Changing an antibody Fv against an iclR-type helix-turn-helix protein

A lone tryptophan sat on a strand at one side of the binding site, which stretched across loops to the face of a helix. The target was an HTH iclR-type domain-containing protein from Chloroflexota, possibly just one domain of it, and the binder was an antibody Fv.

Target sequence: MARKHRLQRLEKIYQAVVDHPGEHPGRLAQLLGEPRSQITRTLPALEEHGYLLSEDEKGRLWPFEKKSR

Starting Fv: VH: QVQLQQSDAELVKPGASVKISCKASGYTDRIIFIHWVKQKPEQGLEWIGYIGILLGTTKYNEKFKGKATLTADKSSSTAYMQLNSLTSEDSAVYFCKMENGPYWGQGTTLTVSS VL: DIVMTQSQKFMSTSLGNRVSVTCKASQNVYFLVAWFQQKPGQSPKTLIYSASNRYSGVPDRFTGSGSGTDFTLTINNVQSEDLAEYFCQQLFSAPHTFGGGTKLEIK

In silico complex, binder last:
């Protein structure tokens, strides 16, 4: 049960990044009605479940891993 | 590792509806986003939309709104695409694909014939 | 809608050669481009995501490059099993449009 609710939050946040590529966590939080900290705390869990996100030097979130040089 | 199994080919008459399934095996406790793609013979690929299995949240290509309805059953990790008011223009192979990974379903051929 | 243009519909080559399949976006899609291989009578297979990242199991002779509007899939040391159609797709903005495809023939 707890695992299922955590996955649902992950899906919600991941979808927001997919729908709004290159957006700042604060703006995504506003769109979702969530605290900004919920967005940033969730990013490691998305990686653990095989969902790749990247953050650029301006703090913008991108879906799908960008290979760094 | 996810594998995607689609429902069998369909032969239907104009005006009917059809529901194509795409079962993702091995992912009952993971995030699954399924995309749907149309391929007509000798033509390219068209993106229809996606659905997240757990929340059922969808995004559609505007061209397919009203034609396609995406749903999901999270207990069976199965995505569905319903196509309504079928015409010969809907005859195609329809694929599902995972967002994360190289895998596509085997395709479901839809033939709309009077 | 963002238009993805693959200007060459057909390409012919010989075994061992290097070929490049190009794809041009009608506007900036950053790195959010994927490449697909579809062999005759088969489902597509994703080769490359995020412009340059290969999925596990994809031979390293397939490389993706580019960003912004201009993208290239390069096949080094072409093998007979590379006979296929290759498509690009942008994933920056819905609808996530595909290129028209490039059919690779082996002489």
């Amino acid at each position: 049960m707890a695992r299922k609710h955590r996955l649902q939050r992950l899906e919600k946040i991941y979808q927001a990044v997919v729908d709004h590529p290159g957006e700042h966590p604060g703006r995504l939080a506003q769109l979702l009605g969530e605290p900004r900290s919920q967005i940033t705390r969730t990013l490691p869990a998305l990686e653990e479940h095989g969902y790749l996100l990247s953050e650029d030097e301006k703090g913008r979130l991108w879906p799908f891993e960008k290979k760094s040089r | 590792q996810v594998q995607l199994q689609q429902s069998d080919a369909e032969l239907v008459k104009p005006g009917a509806s059809v529901k194509i399934s795409c079962k993702a095996s091995g992912y009952t406790d993971r995030i699954i986003f399924i995309h749907w793609v149309k391929q007509k013979p000798e033509q390219g690929l068209e993106w229809i939309g996606y659905i997240g299995i757990l929340l059922g949240t969808t995004k559609y290509n505007e061209k397919f709104k009203g034609k396609a309805t995406l749903t999901a059953d999270k207990s069976s990790s199965t995505a569905y695409m319903q196509l309504n008011s079928l015409t010969s223009e809907d005859s195609a192979v329809y694929f599902c694909k995972m967002e994360n990974g190289p895998y596509w379903g085997q395709g479901t051929t839809l033939t709309v014939s009077s | 809608d963002i238009v993805m243009t693959q200007s060459q519909k057909f390409m012919s080559t010989s075994l061992g050669n290097r070929v490049s399949v190009t794809c041009k976006a009608s506007q900036n899609v950053y790195f959010l481009v994927a490449w697909f291989q579809q062999k005759p009578g088969q489902s597509p297979k994703t080769l490359i995501y995020s412009a340059s990242n290969r999925y596990s199991g994809v031979p390293d002779r397939f490389t993706g490059s580019g960003s912004g509007t201009d993208f290239t899939l390069t096949i080094n040391n072409v093998q007979s099993e590379d006979l296929a159609e290759y498509f690009c797709q942008q994933l920056f903005s819905a609808p996530h449009t595909f290129g028209g495809g490039t059919k690779l023939e082996i002489k």

All structures and effects on binding described here were computed, not measured in a laboratory. Numbering is sequential along each chain, and antibody residues are marked heavy or light. Each mutant was made from the best design so far, called the template.

1. Heavy p.Phe33Tyr was predicted to underperform the template by a wide margin. In CDR-H1, heavy Phe33 had rested against target Glu11, Tyr14, Gln15 and Tyr51, but the mutant could not be placed reliably on the target. Tyrosine adds only a hydroxyl, so this spot may have lacked room for it or a partner for it to hydrogen-bond with.

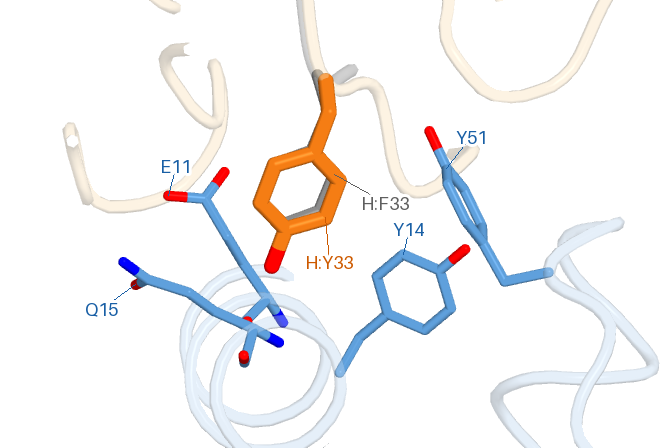
Heavy p.Phe33Tyr is overlaid on the template's pose near target Glu11, Tyr14, Gln15 and Tyr51, with the old side chain gray, the new one orange and target residues blue. In every panel, a dashed line is a polar contact in that particular model; a bond that most other predictions lack is treated as absent in the text.

2. For light p.Leu32Glu/p.Asn53Tyr, the computed consequence for complex formation was a large loss. Light Leu32 in CDR-L1 had lain against target Pro21, Trp62, Pro63 and Phe64, while light Asn53 in CDR-L2 had hydrogen-bonded to the backbone of target Glu65. No dependable complex emerged. Putting a charge on that nonpolar patch, losing the hydrogen bond, or both could have been responsible.

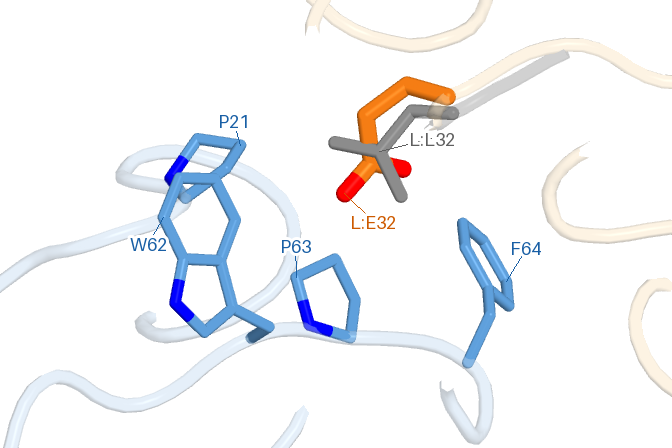
Light p.Leu32Glu is overlaid on the template's pose beside target Pro21, Trp62, Pro63 and Phe64.

3. When heavy p.Leu55Asn was introduced, we saw far looser predicted binding. Heavy Leu55 in CDR-H2 had covered target Gln8, Glu11 and Lys12, with its backbone bonded to that glutamate; the mutant had no convincing bound position. Even polar helix residues offer carbon-rich stretches for packing, which the more polar asparagine probably covered poorly.

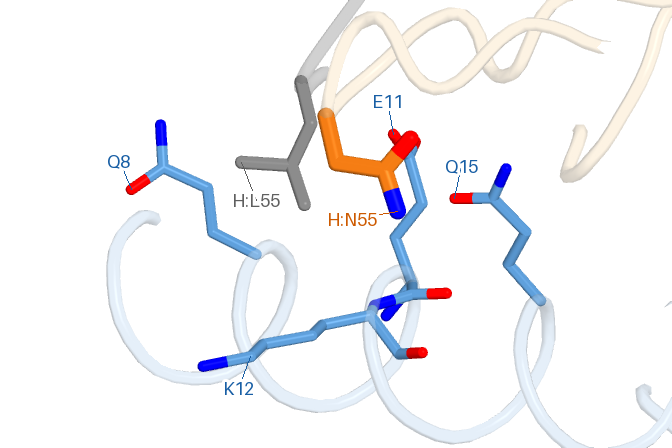
Heavy p.Leu55Asn is overlaid on the template's pose beside target Gln8, Glu11, Lys12 and Gln15.

4. Heavy p.Arg30Ile was modelled as favorable for binding the target. In CDR-H1, the arginine's hydrogen bond to the backbone of target His49 gave way to isoleucine packing against target Leu7 and His49. A compact nonpolar side chain may have suited this edge better than a long, charged one. Elsewhere, light Phe31 reached target Glu65 and light Ser50 bonded to the backbone of target Phe64, while heavy Phe33 left target Tyr51. This mutant became the template.

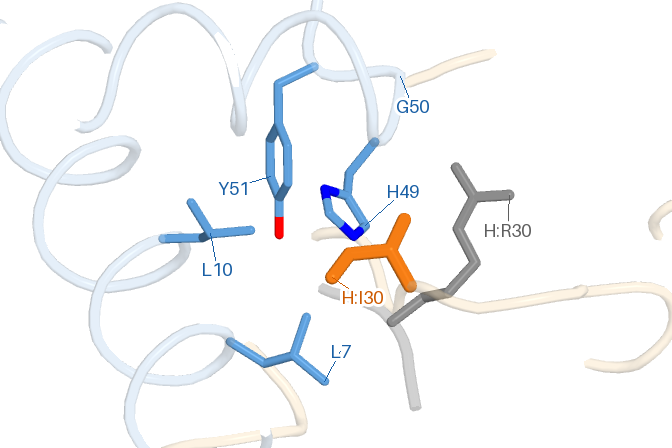
Heavy p.Arg30Ile is shown with target Leu7, Leu10, His49, Gly50 and Tyr51.

5. Heavy p.Phe33Leu/p.Ile53Val with light p.Tyr30Lys was predicted to roughly match the template. Heavy Leu33 kept the ring's contacts with target Glu11, Tyr14 and Gln15, heavy position 53 still only grazed target Glu11, and light Lys30 replaced tyrosine against target Trp62. Heavy Tyr50 and Glu99 gained packing with target Val18, although the glutamate lost its hydrogen bond to target Tyr14. Neither aromatic ring seemed essential in this combination. The template was kept.

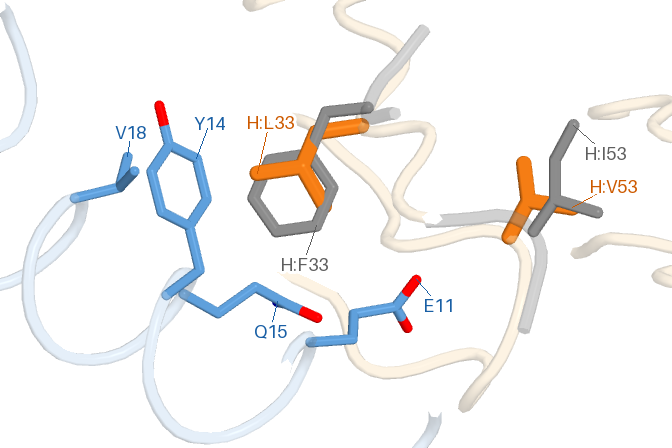
Heavy p.Phe33Leu/p.Ile53Val is shown with target Glu11, Tyr14, Gln15 and Val18.

6. Heavy p.Phe33Leu/p.Asn100Gln brought a computed gain in complex formation. The leucine again preserved the helix contacts. In CDR-H3, heavy Asn100 had bonded to the backbone of target Gly50; glutamine instead bonded to target Tyr14 and the Leu52 backbone, and nestled against target Tyr51 and Phe64. Its extra methylene plausibly supplied useful reach, though neither change was tested alone. Heavy Ile30 lost contact with target Leu7, and heavy Glu99 lost its bond to target Tyr14. Both changes were carried forward.

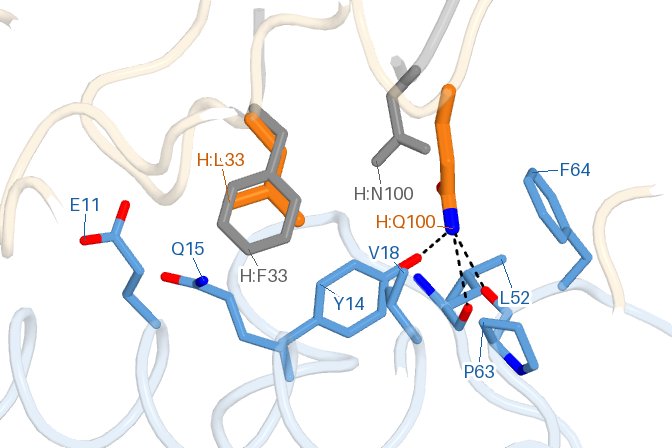
Heavy p.Phe33Leu/p.Asn100Gln is shown with target Glu11, Tyr14, Gln15, Leu52 and Phe64.

7. With heavy p.Ile53Val/p.Glu99Gln and light p.Leu91Asp in place, we saw tighter predicted binding. Heavy Val53 kept a backbone hydrogen bond to target Glu11, and light Asp91 in CDR-L3 touched target Phe64 as leucine had. Heavy position 99 shifted from target Tyr14 and Phe64 to Val18. Heavy Gln100 gained a bond to the target Gly50 backbone, and heavy Lys74 no longer sat close to the like-charged target Lys4. Less repulsion and a neutral side chain at heavy 99 may have helped, but the contributions could not be separated. All three changes entered the template.

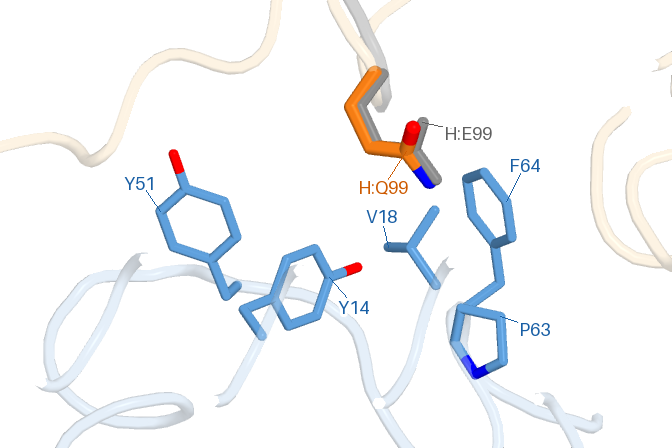
Heavy p.Glu99Gln is shown with target Tyr14, Val18, Tyr51, Pro63 and Phe64.

8. Heavy p.Gly56Leu with light p.Phe31Ser/p.Ser50Gly was modelled as unfavorable. Heavy Leu56, like the glycine, hardly reached target Glu11. Light position 31 gave up target Trp62 and Lys66 for Phe64, while light position 50 lost its bond to the target Glu65 backbone and merely brushed Phe64. Light Asp91 also lost its contact with that phenylalanine. Removing a ring and a hydroxyl probably thinned the light chain's interface, and the added leucine supplied little in return.

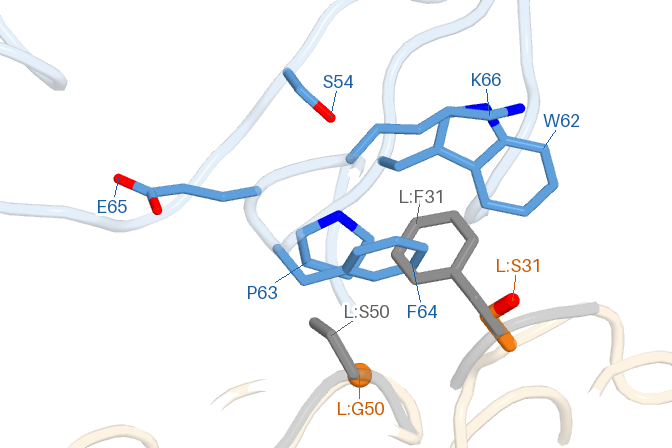
Light p.Phe31Ser/p.Ser50Gly is shown with target Trp62, Phe64, Glu65 and Lys66.

9. Light p.Ser50Asn was predicted to underperform the template. Asparagine leaned on target Phe64 in place of serine's hydrogen bond to the target Glu65 backbone. Light Phe31 lost target Lys66, light Tyr49 lost target Leu52, and heavy Lys74 again approached target Lys4. This isolated change suggested that a small hydroxyl fitted beside the target loop better than a larger amide.

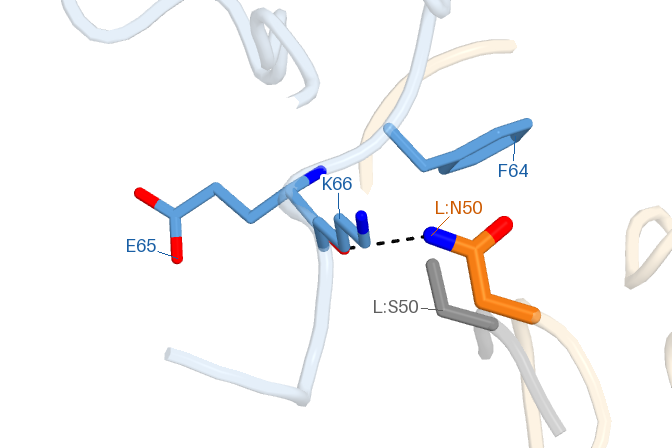
Light p.Ser50Asn is shown with target Phe64, Glu65 and Lys66.

10. For heavy p.Gly52Lys/p.Leu55His, the computed consequence was a large loss in complex formation. Heavy Gly52 had skimmed target Glu11 and Gln15, and heavy Leu55 had lain across target Gln8, Glu11 and Lys12. The mutant's placement was too uncertain to assign contacts. Lysine might have crowded the helix despite the nearby negative charge, or histidine might have replaced leucine's packing poorly.

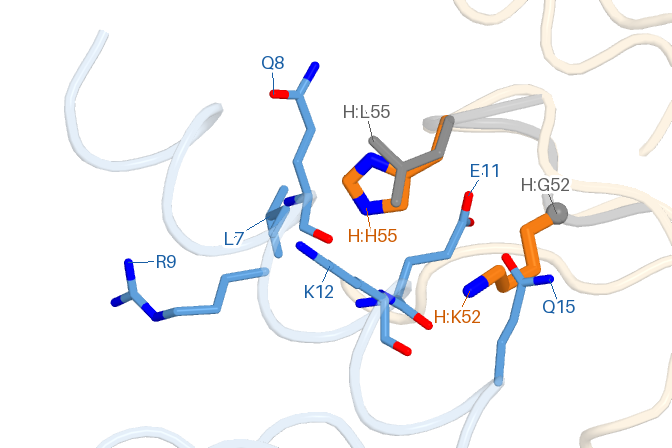
Heavy p.Gly52Lys/p.Leu55His is overlaid on the template's pose near target Gln8, Glu11, Lys12 and Gln15.

11. When heavy p.Asp29Glu was introduced, predicted binding held about steady. The longer acid in CDR-H1 kept the salt bridge to target Arg3, suggesting that exact length mattered little there. Heavy Gln100 gained a hydrogen bond to target Tyr14, while heavy Ile32 lost its backbone bond to target Tyr51. The template retained aspartate.

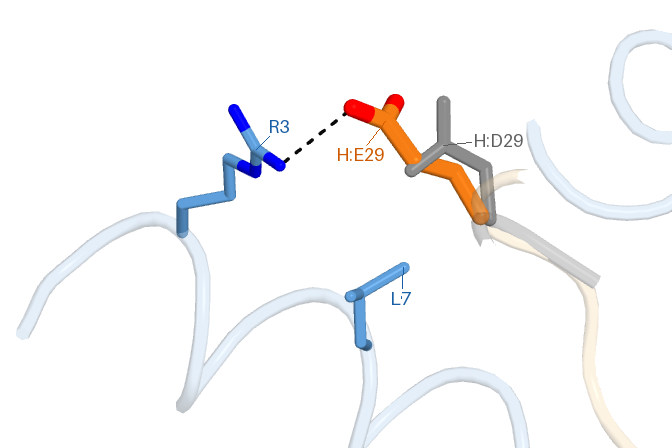
Heavy p.Asp29Glu is shown with target Arg3 and Leu7.

12. Heavy p.Asp29Arg was modelled as unfavorable for binding. The salt bridge to target Arg3 disappeared, and the new arginine settled against target Gly50 and bonded to its backbone. Heavy Ile30 gained packing with target Leu7 and His49, apparently too little to compensate. Heavy Ile32 lost its backbone bond here too, but glutamate had tolerated that loss, leaving charge reversal as the likelier cause.

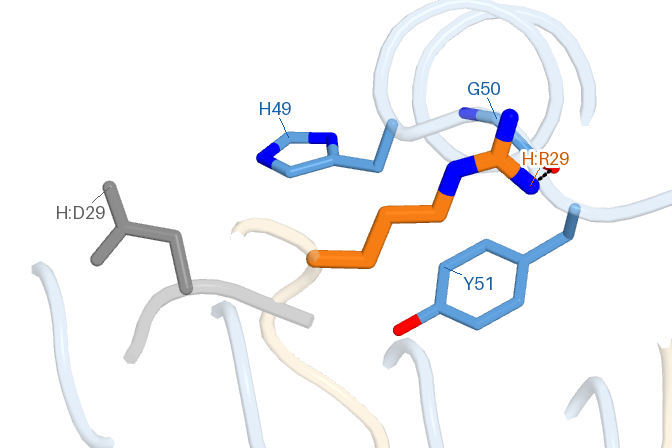
Heavy p.Asp29Arg is shown near target His49, Gly50 and Tyr51, with the template overlaid on the mutant's pose.

13. Heavy p.Leu33His/p.Leu55His was predicted to fall far short of the template. The leucines had flanked target Glu11, with heavy Leu33 also meeting target Tyr14 and Gln15, and heavy Leu55 meeting target Gln8 and Lys12. No trustworthy arrangement was found for the mutant. Flat, polar imidazoles may have fitted this helix poorly, although the blame could not be assigned to either one.

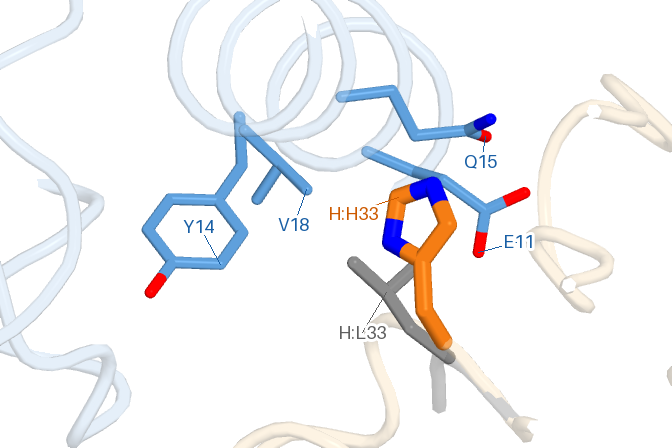
Heavy p.Leu33His is overlaid on the template's pose beside target Glu11, Tyr14, Gln15 and Val18.

14. Heavy p.Ile32His/p.Tyr50Asn/p.Gly52Tyr brought a large computed loss in complex formation. Heavy Ile32 had made a backbone bond to target Tyr51. Heavy Tyr50 in CDR-H2 had hydrogen-bonded to target Gln15 and Asp19 while covering Val18, and heavy Gly52 had just reached the helix. With no reliable complex to inspect, lost tyrosine contacts and crowding at the former glycine both remained plausible explanations.

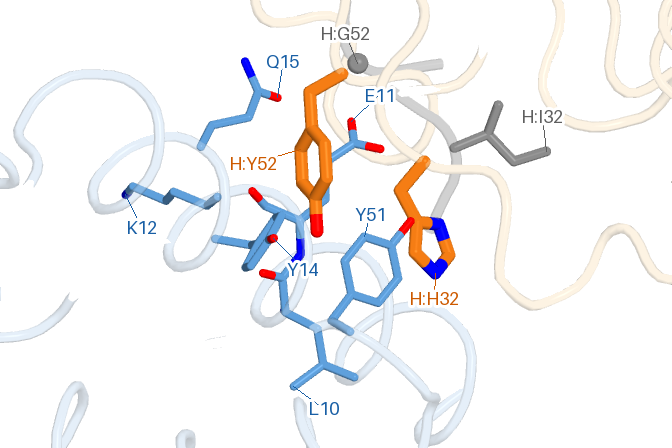
Heavy p.Ile32His/p.Gly52Tyr is overlaid on the template's pose near target Glu11, Tyr14, Gln15 and Tyr51.

15. With heavy p.Leu33Val in place, we saw much looser predicted binding. Valine still touched target Tyr14 but no longer reached Glu11 or Gln15. Heavy Tyr50 also lost its bond to target Gln15 and its packing with Asp19, while heavy Gln99 and Gln100 gained contact with target Tyr14. Being nonpolar was evidently insufficient: heavy position 33 seemed to need the reach of leucine or phenylalanine, without the polar groups of tyrosine or histidine.

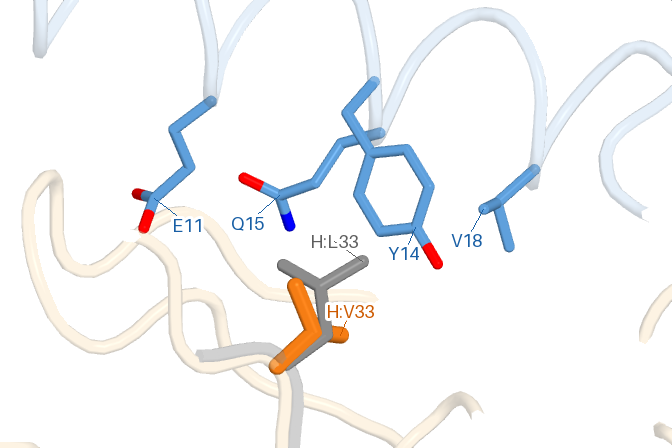
Heavy p.Leu33Val is shown with target Glu11, Tyr14, Gln15 and Val18.

16. Heavy p.Ile31His/p.Tyr50His/p.Lys59Arg was modelled as strongly unfavorable. Heavy Ile31 had tucked against target Leu10, Glu11 and Tyr51, heavy Tyr50 had spanned target Gln15, Val18 and Asp19, and heavy Lys59 had scarcely met target Asp19. The mutant could not be positioned with confidence. The histidines replaced well-engaged side chains and so were likelier culprits than the conservative arginine, but none was tested separately.

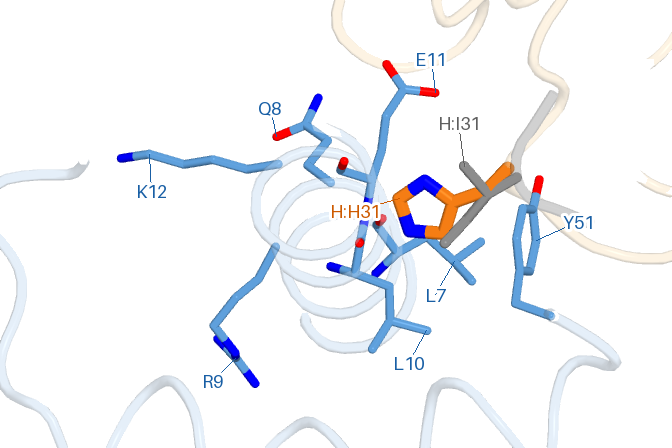
Heavy p.Ile31His is overlaid on the template's pose near target Leu7, Leu10, Glu11 and Tyr51.

The best design overall was mutant 7, predicted to bind far better than the starting Fv. It carried heavy p.Arg30Ile/p.Phe33Leu/p.Ile53Val/p.Glu99Gln/p.Asn100Gln and light p.Leu91Asp.

Final Fv: VH: QVQLQQSDAELVKPGASVKISCKASGYTDIIILIHWVKQKPEQGLEWIGYIGVLLGTTKYNEKFKGKATLTADKSSSTAYMQLNSLTSEDSAVYFCKMQQGPYWGQGTTLTVSS VL: DIVMTQSQKFMSTSLGNRVSVTCKASQNVYFLVAWFQQKPGQSPKTLIYSASNRYSGVPDRFTGSGSGTDFTLTINNVQSEDLAEYFCQQDFSAPHTFGGGTKLEIK

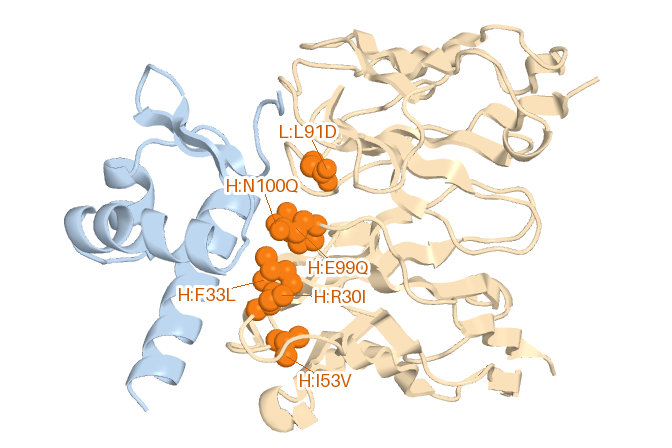
The final complex is shown with the target pale blue, the binder pale orange and the side chains that differ from the start as orange spheres.

Along the target helix, the predictions favored nonpolar side chains of suitable reach: leucine or phenylalanine at heavy 33, leucine at heavy 55 and, less directly tested, isoleucine at heavy 31. The backbone of heavy 53 to 55 bonded to target Glu11, and heavy Tyr50 bridged target Gln15 and Asp19. At the edge, the predictions favored an acid at heavy 29 facing target Arg3, and isoleucine over arginine at heavy 30. Glutamines at heavy 99 and 100 met target Val18 and the Gly50 to Leu52 loop, although their support came only from combined changes.

On the light chain, the favored design kept Phe31 and Leu32 against the patch around target Trp62, with small polar Ser50 and Asn53 bonded to the target Glu65 backbone. Single changes argued against tyrosine or valine at heavy 33, asparagine at heavy 55 or light 50, and arginine at heavy 29. Combined changes argued more tentatively against bulk at heavy 52, histidine along the helix, replacing heavy Tyr50, shrinking light Phe31 or charging light 32.